The target is a bacterial DNA-binding transcriptional regulator of the LysR family.

Target sequence: MRRSPSMSNRDRMSVTDDHPECITMSLPDLEIDALRAFVTVAEAGGFTAAAERLGRTQSAVSVKIRKLEDMLGRRVFERTSRSLALTHDGELLMGYARRLLDLNDETVRRFTEPAAEGELRLGVAEYFLSDHLPHVLRRFAKLHPRLHIDVRVGLCNDLVSALDTGELDLVISRRDAGDSRGRAIWTEPMRWIAAPGLEIPADGPLPFCALPAPCVFRNRGLAALGETGRSWRVVYTSASVMGVQAAVRAGLGVAVLSESSVPEGVRRLGVEDGLPELGNVEMAIFGETPRNRRLAEPLVGFIVESLAAMRPARPPLALAG

Starting binder: MTKEEEVRYRLQQFFEADQVYLAALRRNSRDPSEETYEEYLRAFRARAQAYEAFVEAQRRAEQ

Modelled complex:
């Protein structure tokens, strides 16, 4: 039974003890092309579509996936009679695969593309990156040490206008689901939130803290309440996410925010509290061109990595309890 | 002042700083310059400090 993938040989036991065979165990190497095939199948929703994107046959893609699953000892896709889906292990692998592919591509670009020089004018919407923006920009600047990054933080409509007039090169901001402009880079659920001690009235109007119209959080929250016949009253308005957070912490009412914007010291509400499901919200990048794609891709990678680090992780395996 | 009075005071200070911040954000977004950017940065920092003070006052009142 004993088997090593490298060497396992006891050859000479006499006076020439030159090379007793040893059995070594090492972690296998994940192949980047197999990880890319995996991610592409997941994103395309099928092996045939992924094969077309990769410029390969469907059978070649399927072989790469099977080898990956055999190596890990886990299935990463499951197929029902009508669909292809990630398993739990496939969802876990997706996060690692994206990080490995990003690092691979960053590495290759470091050696094959010249560092950018000049100026990048970047617009960033206020509410996503306030605590993480310096970290993201610091990492991005290391890839392009001769590039001056000029950051404008502003309101979504103003940033998109500045992009359209050529005052900005790229914009990162919130996007309504189904909008065709820009590219979605992050999707997360929206949440109802309230102070822990706030009583949710069963029959009276729901006290609502909101960003001003137009706003996806406001619009989706109010539409969802309307679909269920629940009355509401806006009791606080702020164009600042932090203003809405403070109002909720102070117990003025409930609010709708994205998962990444839910502060400490509040509770999430759901169907058990008589509140409807909200769905997801998108963050997107705007202004990508073939010329700036090589700047956009690593920037998006750092942003996604920063946002993923804020997501609640599965609890670690309990050791003693 | 009582812990509850401090929470109300810090919340009011935050709401005031938030209004200054929003006004500075709008000015810089519509008329970007070194002056409007520095005003925005000052307001951003002041708001962050006021929020932290409110949260801290709230925690102390809940103990």
């Amino acid at each position: 039974m004993r088997r090593s993938p490298s060497m396992s040989n006891r050859d000479r036991m006499s006076v020439t003890d030159d090379h007793p065979e040893c059995i070594t165990m090492s972690l296998p190497d994940l192949e980047i092309d197999a990880l890319r095939a995996f991610v592409t199948v997941a994103e395309a929703g099928g092996f045939t579509a992924a094969a077309e994107r990769l410029g390969r046959t469907q059978s070649a893609v399927s072989v790469k996936i099977r080898k990956l699953e055999d190596m890990l000892g886990r299935r990463v896709f499951e197929r029902t009679s009508r669909s292809l889906a990630l398993t739990h292990d496939g969802e876990l692998l997706m996060g690692y695969a994206r990080r490995l592919l990003d690092l691979n591509d960053e590495t290759v670009r470091r050696f094959t593309e010249p560092a950018a020089e000049g100026e990048l004018r970047l617009g960033v919407a206020e509410y996503f990156l306030s605590d993480h923006l310096p970290h993201v920009l610091r990492r991005f600047a290391k890839l392009h040490p001769r590039l001056h990054i000029d950051v404008r933080v502003g309101l979504c409509n103003d940033l998109v206008s500045a992009l359209d007039t050529g005052e900005l090169d790229l914009v990162i901001s919130r996007r309504d689901a189904g909008d065709s402009r820009g590219r979605a880079i992050w999707t997360e659920p929206m949440r109802w939130i309230a102070a822990p001690g706030l009583e949710i009235p069963a029959d009276g109007p729901l006290p609502f803290c909101a960003l001003p119209a137009p706003c996806v959080f406001r619009n989706r929250g109010l539409a969802a309440l309307g679909e269920t016949g629940r009355s509401w009253r806006v009791v606080y308005t702020s164009a600042s996410v932090m203003g809405v957070q403070a109002a909720v912490r102070a117990g003025l009412g409930v609010a709708v925010l994205s998962e990444s914007s839910v502060p400490e010291g509040v509770r999430r509400l759901g169907v058990e509290d008589g509140l409807p499901e909200l769905g997801n919200v998108e963050m997107a990048i705007f202004g990508e061109t073939p010329r700036n794609r090589r700047l956009a891709e690593p920037l998006v990678g750092f942003i996604v990595e920063s946002l993923a680090a804020m997501r609640p992780a599965r609890p670690p395996l309990a050791l003693a309890g | 002042m009582t812990k509850e009075e401090e929470v109300r005071y810090r919340l009011q200070q935050f709401f005031e700083a938030d209004q200054v911040y929003l006004a500075a954000l709008r000015r810089n977004s519509r008329d970007p310059s070194e002056e409007t950017y520095e005003e925005y940065l000052r307001a951003f920092r002041a708001r962050a400090q006021a929020y932290e003070a409110f949260v801290e006052a709230q925690r102390r009142a809940e103990q």

None of these binders has been made or tested, and all structures and binding effects are computed.

## Round 1

Changing binder leucine 11 to arginine and leucine 22 to proline probably causes a large loss in predicted affinity. Arg11 still rests on target Ala250, while Pro22 keeps target Ala239 but loses Ser240. Proline lacks a backbone amide hydrogen and may distort the binder's first helix. The starting design remains the baseline.

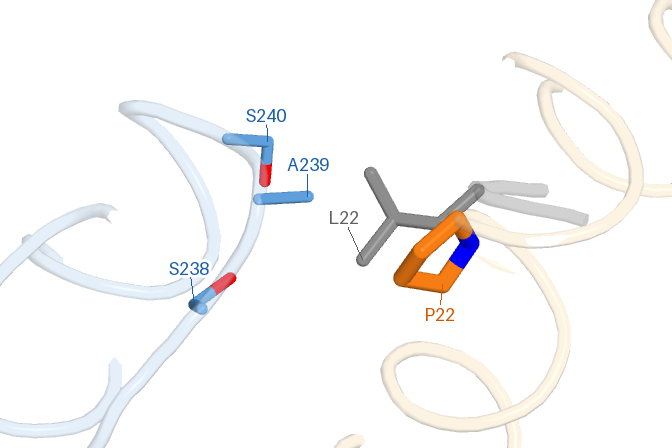
Leucine 22 to proline near target Ser238, Ala239 and Ser240, with the old side chain gray, the new one orange and target residues blue. In every panel, a dashed line is a polar contact in that particular model; the text counts only contacts that most of the models share.

## Round 2

With phenylalanine 14 to tyrosine and aspartate 18 to glutamate, the binder is likely much poorer than the baseline. Tyr14 adds hydrogen bonds to the target backbone at Met242 and Gly243, and Glu18 adds one to target Tyr236 while keeping Ser238 and Ser240. Binder Phe54, however, leaves target Ala246. The larger side chains may fit poorly despite their extra bonds.

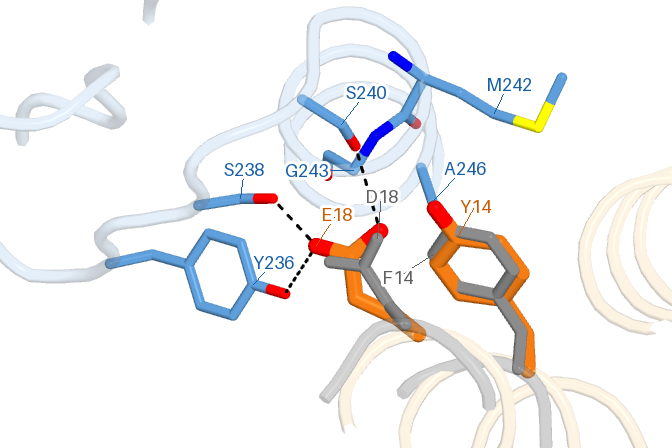
Phenylalanine 14 to tyrosine and aspartate 18 to glutamate, with target Tyr236, Ser238, Ser240, Met242, Gly243 and Ala246.

## Round 3

When leucine 25 to glycine and phenylalanine 54 to methionine enter the binder, predicted affinity falls sharply. In the baseline, Leu25 covers target Glu126 and Val153 through Leu155, and Phe54, on the second helix, covers target Ala246, Arg249 and Ala250. The variant cannot be placed reliably, perhaps because both patches lose nonpolar surface.

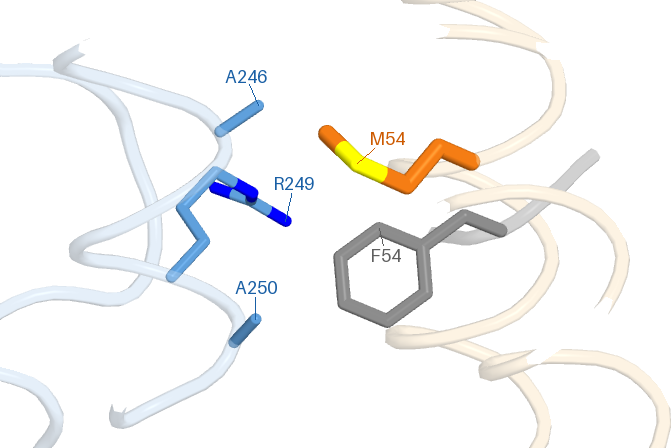
Phenylalanine 54 to methionine beside target Ala246, Arg249 and Ala250.

## Round 4

Computed affinity following phenylalanine 44 to histidine and valine 55 to tryptophan turns out much lower. His44 grazes target Leu129, where Phe44 had no stable partner. Trp55 keeps valine's contact with target Arg249 and also reaches Glu264. These added contacts do not explain the loss.

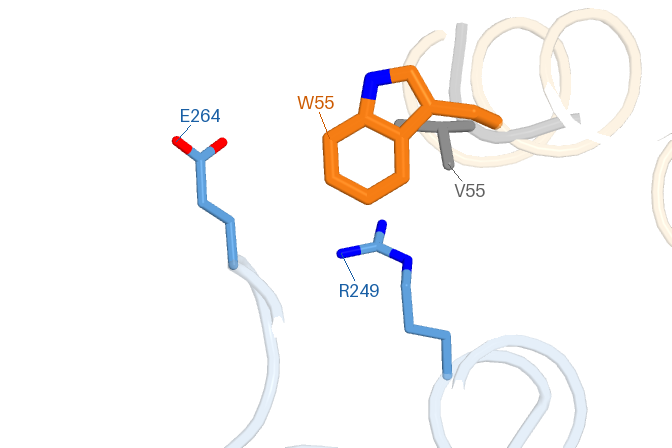
Valine 55 to tryptophan beside target Arg249 and Glu264.

## Round 5

Changing aspartate 18 to serine and glutamine 58 to asparagine makes predicted binding far weaker. In the baseline, Asp18 hydrogen bonds to target Ser238 and Ser240, and Gln58 to the backbone and side chain of target Arg249. No dependable pose emerges, and the shorter replacements may fall short of these partners.

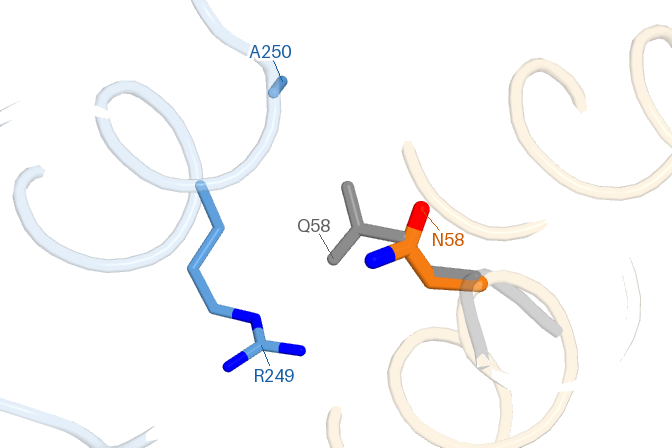
Glutamine 58 to asparagine near target Arg249 and Ala250, with the variant laid onto the earlier pose.

## Round 6

For leucine 25 to alanine and glutamine 58 to methionine, modelled binding is much lower. Ala25 retains only a faint touch on target Val153. Met58 brushes target Arg249 but cannot reproduce glutamine's hydrogen bonds. Either loss could account for the drop.

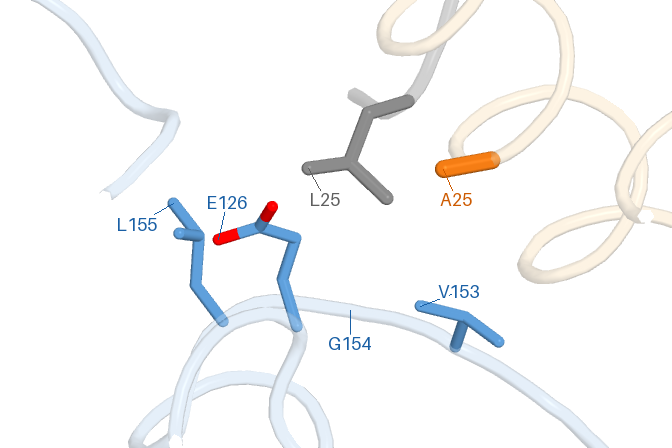
Leucine 25 to alanine near target Glu126, Val153, Gly154 and Leu155.

## Round 7

Changing phenylalanine 14 to tryptophan and leucine 25 to phenylalanine probably brings a large loss in predicted affinity. The variant has no reliable placement. Baseline Phe14 lies against target Met242, Gly243 and Ala246, and larger rings there or at binder position 25 may hold the helix away from the target.

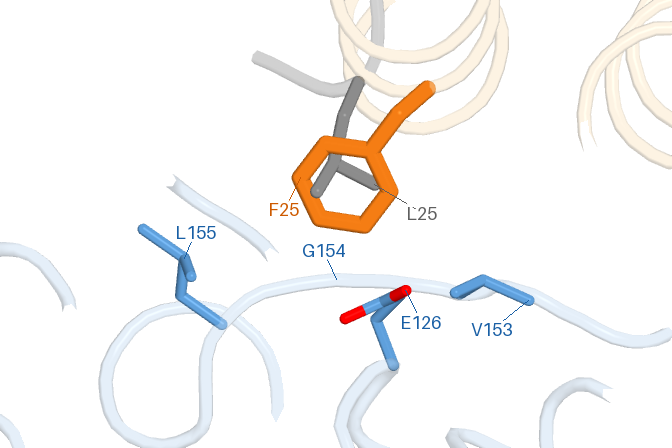
Leucine 25 to phenylalanine near target Glu126, Val153, Gly154 and Leu155.

## Round 8

With phenylalanine 15 to leucine and asparagine 28 to aspartate, the binder is expected to be far poorer than the baseline. Leu15 still meets target Tyr236, but without an aromatic ring. Asp28 loses asparagine's light contact with target Arg152 and Val153. Binder Tyr21 also loses its hydrogen bond to target Glu126, suggesting that the effect spreads along the helix.

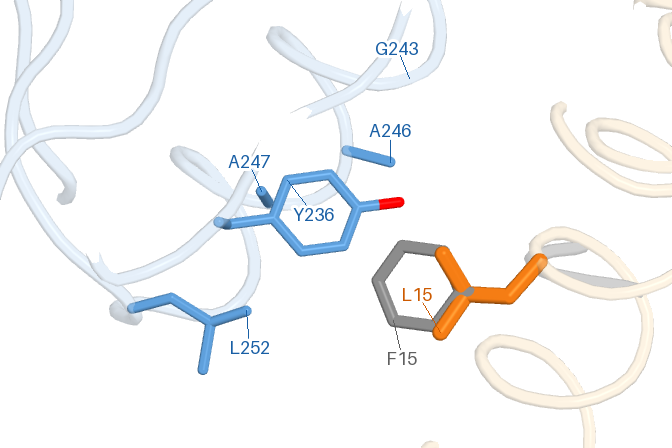
Phenylalanine 15 to leucine near target Tyr236, Gly243, Ala246, Ala247 and Leu252.

## Round 9

When aspartate 18 to asparagine and alanine 46 to valine enter the binder, predicted affinity rises. Asn18 keeps the hydrogen bond to target Ser238, though not to Ser240, and position 46 has no lasting target contact before or after. Asparagine preserves aspartate's length without its charge, which may ease burial, but the contacts do not establish which edit helps. Both carry forward into the new baseline.

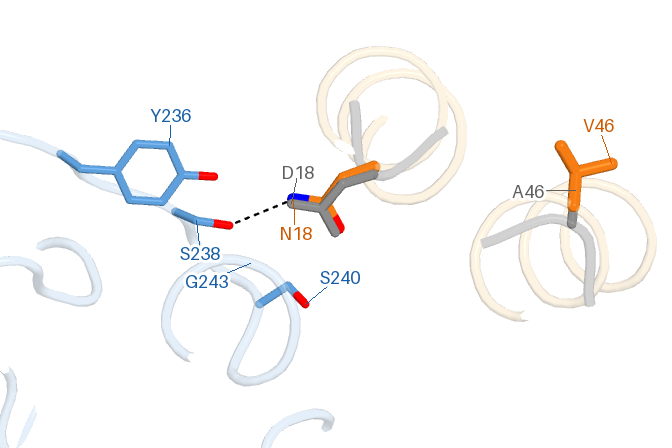
Aspartate 18 to asparagine and alanine 46 to valine, with target Tyr236, Ser238, Ser240 and Gly243.

## Round 10

Computed affinity following leucine 25 to proline and glutamine 58 to glutamate turns out far lower, and the pose is uncertain. Proline may kink the helix where leucine met target Glu126, Val153 and Leu155. Glutamate could pair with target Arg249, but cannot donate a hydrogen bond to its backbone as glutamine can.

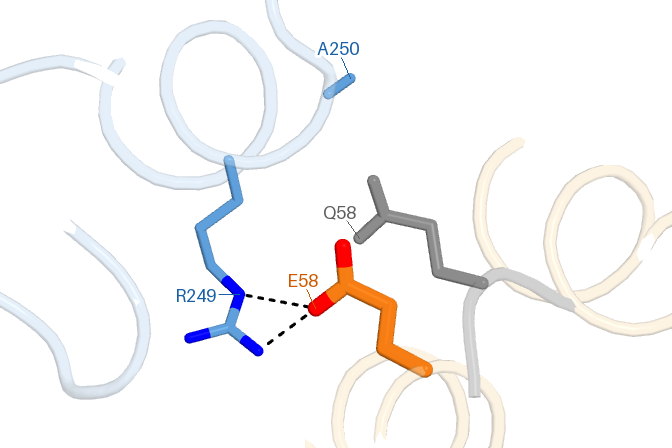
Glutamine 58 to glutamate beside target Arg249 and Ala250.

## Round 11

Changing phenylalanine 14 to leucine and serine 29 to aspartate makes predicted binding much weaker. Baseline Ser29 sits against target Asp158, so aspartate may introduce repulsion, while leucine offers less surface to the target's Met242 patch. Without a trustworthy pose, both explanations remain tentative.

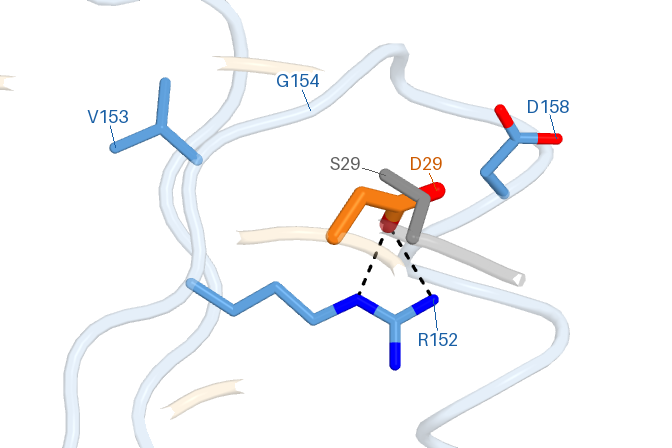
Serine 29 to aspartate near target Arg152, Val153, Gly154 and Asp158.

## Round 12

For tyrosine 40 to aspartate and phenylalanine 44 to tryptophan, modelled binding is lower. Both original rings lightly touch target Leu129, and Tyr40 also reaches Val153. Neither replacement holds a target contact, so even this loose nonpolar cover may contribute.

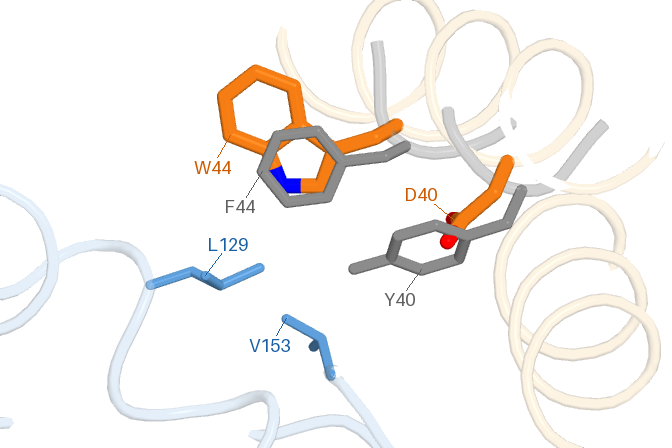
Phenylalanine 44 to tryptophan and tyrosine 40 to aspartate near target Leu129 and Val153.

## Round 13

Changing arginine 26 to alanine and arginine 59 to glutamine probably costs some predicted affinity. Ala26 gives up glancing contacts with target Leu155 and Ala239. Neutral Gln59 loses the salt bridge to target Glu264, plausibly the more important loss.

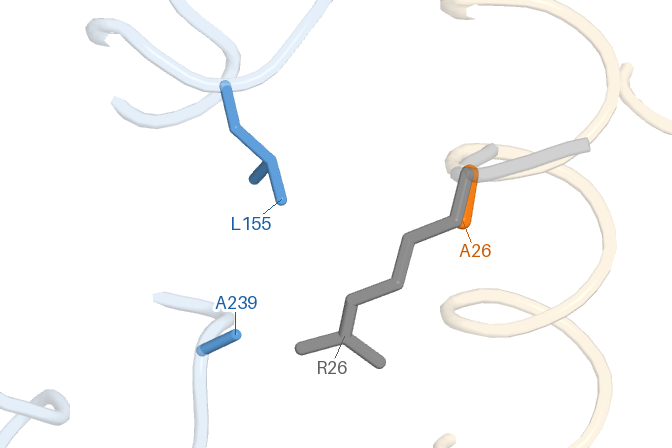
Arginine 26 to alanine near target Leu155 and Ala239.

## Round 14

With phenylalanine 15 to alanine and proline 32 to valine, the binder is likely far poorer than the baseline. Ala15 no longer reaches target Tyr236. In the binder's loop, Val32 meets target Leu137 and Ile149 instead of skimming Arg152. Binder Leu11 loses target Ala250 and binder Leu22 loses target Ser240, suggesting a shifted helix.

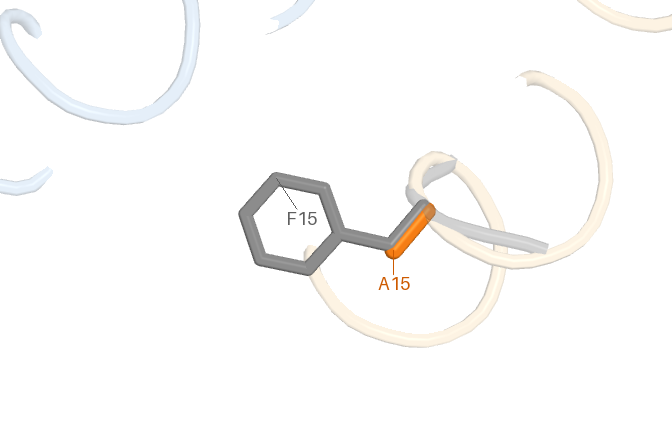
Phenylalanine 15 to alanine, with the old binder laid onto the new pose and no target residue close enough to draw.

## Round 15

When phenylalanine 14 to leucine and leucine 25 to methionine enter the binder, predicted affinity falls steeply. Leu14 keeps target Ala246 but loses Met242 and Gly243, and Met25 keeps target Glu126 and Val153 but loses Leu155. Binder Asn28 gains hydrogen bonds to the target backbone at Val151 and Val153, apparently too little to offset the reduced packing.

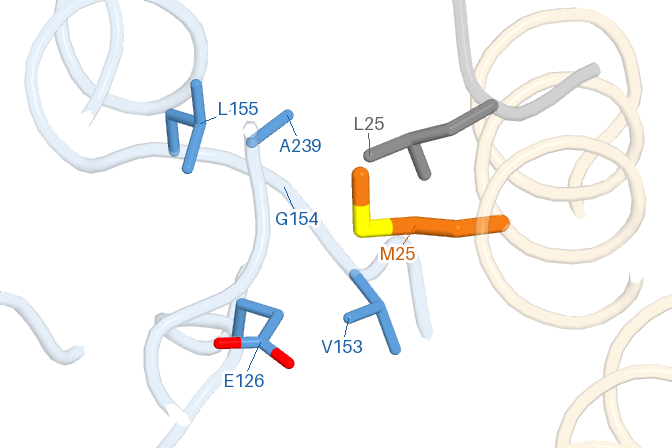
Leucine 25 to methionine near target Glu126, Val153, Gly154, Leu155 and Ala239.

## Round 16

Computed affinity following leucine 22 to valine and arginine 47 to leucine turns out higher. Val22 only skims target Ser238 through Ser240. Leu47 stays against target Met242 but gives up arginine's salt bridge to Glu126 and hydrogen bond to Ser240. Meanwhile, binder Tyr21 settles onto target Ser240, and binder Asn28 bonds to the target backbone at Val151 and Val153. The smaller side chains may allow closer seating, though neither is tested alone. Both edits join the baseline.

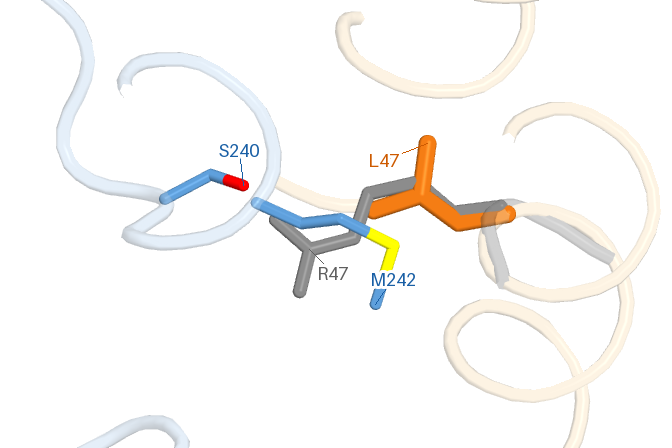
Arginine 47 to leucine near target Ser240 and Met242, with the old binder laid onto the new pose.

## Round 17

Changing leucine 47 to tyrosine and valine 55 to methionine makes predicted binding far weaker. Baseline Leu47 rests on target Met242 and Val55 on target Arg249. The variant has no convincing pose, possibly because the larger side chains crowd these sites.

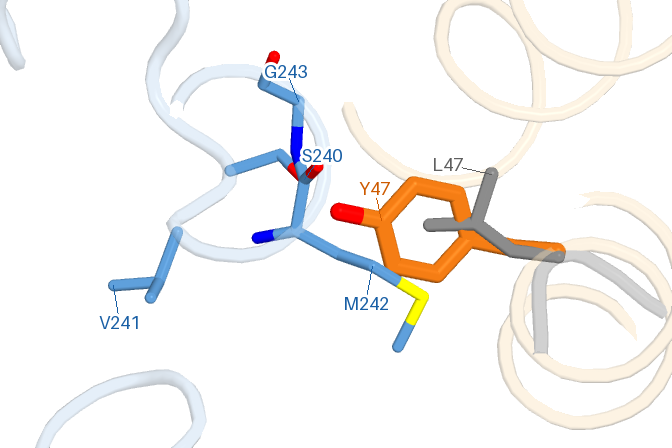
Leucine 47 to tyrosine near target Ser240 through Gly243, with the variant laid onto the earlier pose.

## Final design and target preferences

The best design comes from round 16 and carries Asn18, Val22, Val46 and Leu47. It is predicted to bind better than the start, with a confidently modelled interface.

Final binder: MTKEEEVRYRLQQFFEANQVYVAALRRNSRDPSEETYEEYLRAFRVLAQAYEAFVEAQRRAEQ

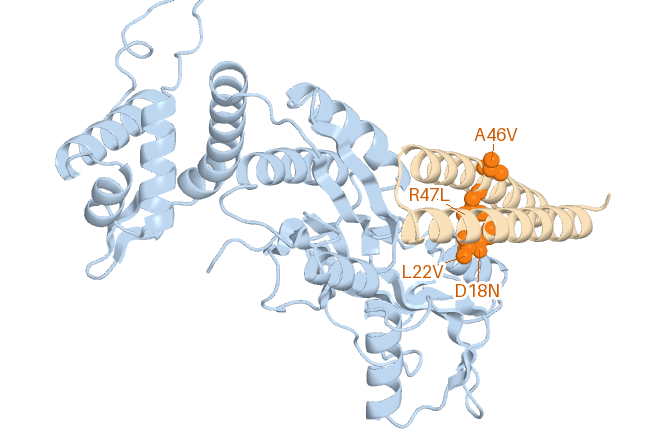
The final complex, with the target pale blue, the binder pale orange and side chains that differ from the start as orange spheres.

The predictions favor aromatic cover of the target helix from Met242 to Ala250, supplied by binder Phe14, Tyr51 and Phe54 and flanked by Leu11, Leu47 and Val55. They also favor binder Phe15 against target Tyr236, and binder Leu25, Tyr37 and Tyr40 around target Val153.

The favored polar contacts pair binder Asn18 with target Ser238 and Ser240, both bonded in the final model, and binder Tyr21 with target Glu126. Binder Asn28 bonds to the backbone of the target's Val151 to Val153 strand, binder Gln58 to target Arg249, and binder Arg59 to target Glu264.

Because every round pairs edits, conclusions about single positions are provisional. Still, the predictions argue against replacing binder Phe14, Phe15, Leu25 or Gln58, changing side-chain length at position 18, or enlarging Val55. Proline in the first helix and a negative charge facing target Asp158 also look unfavorable. Overall, the models favor well-fitted side chains over additional bulk or extra polar bonds.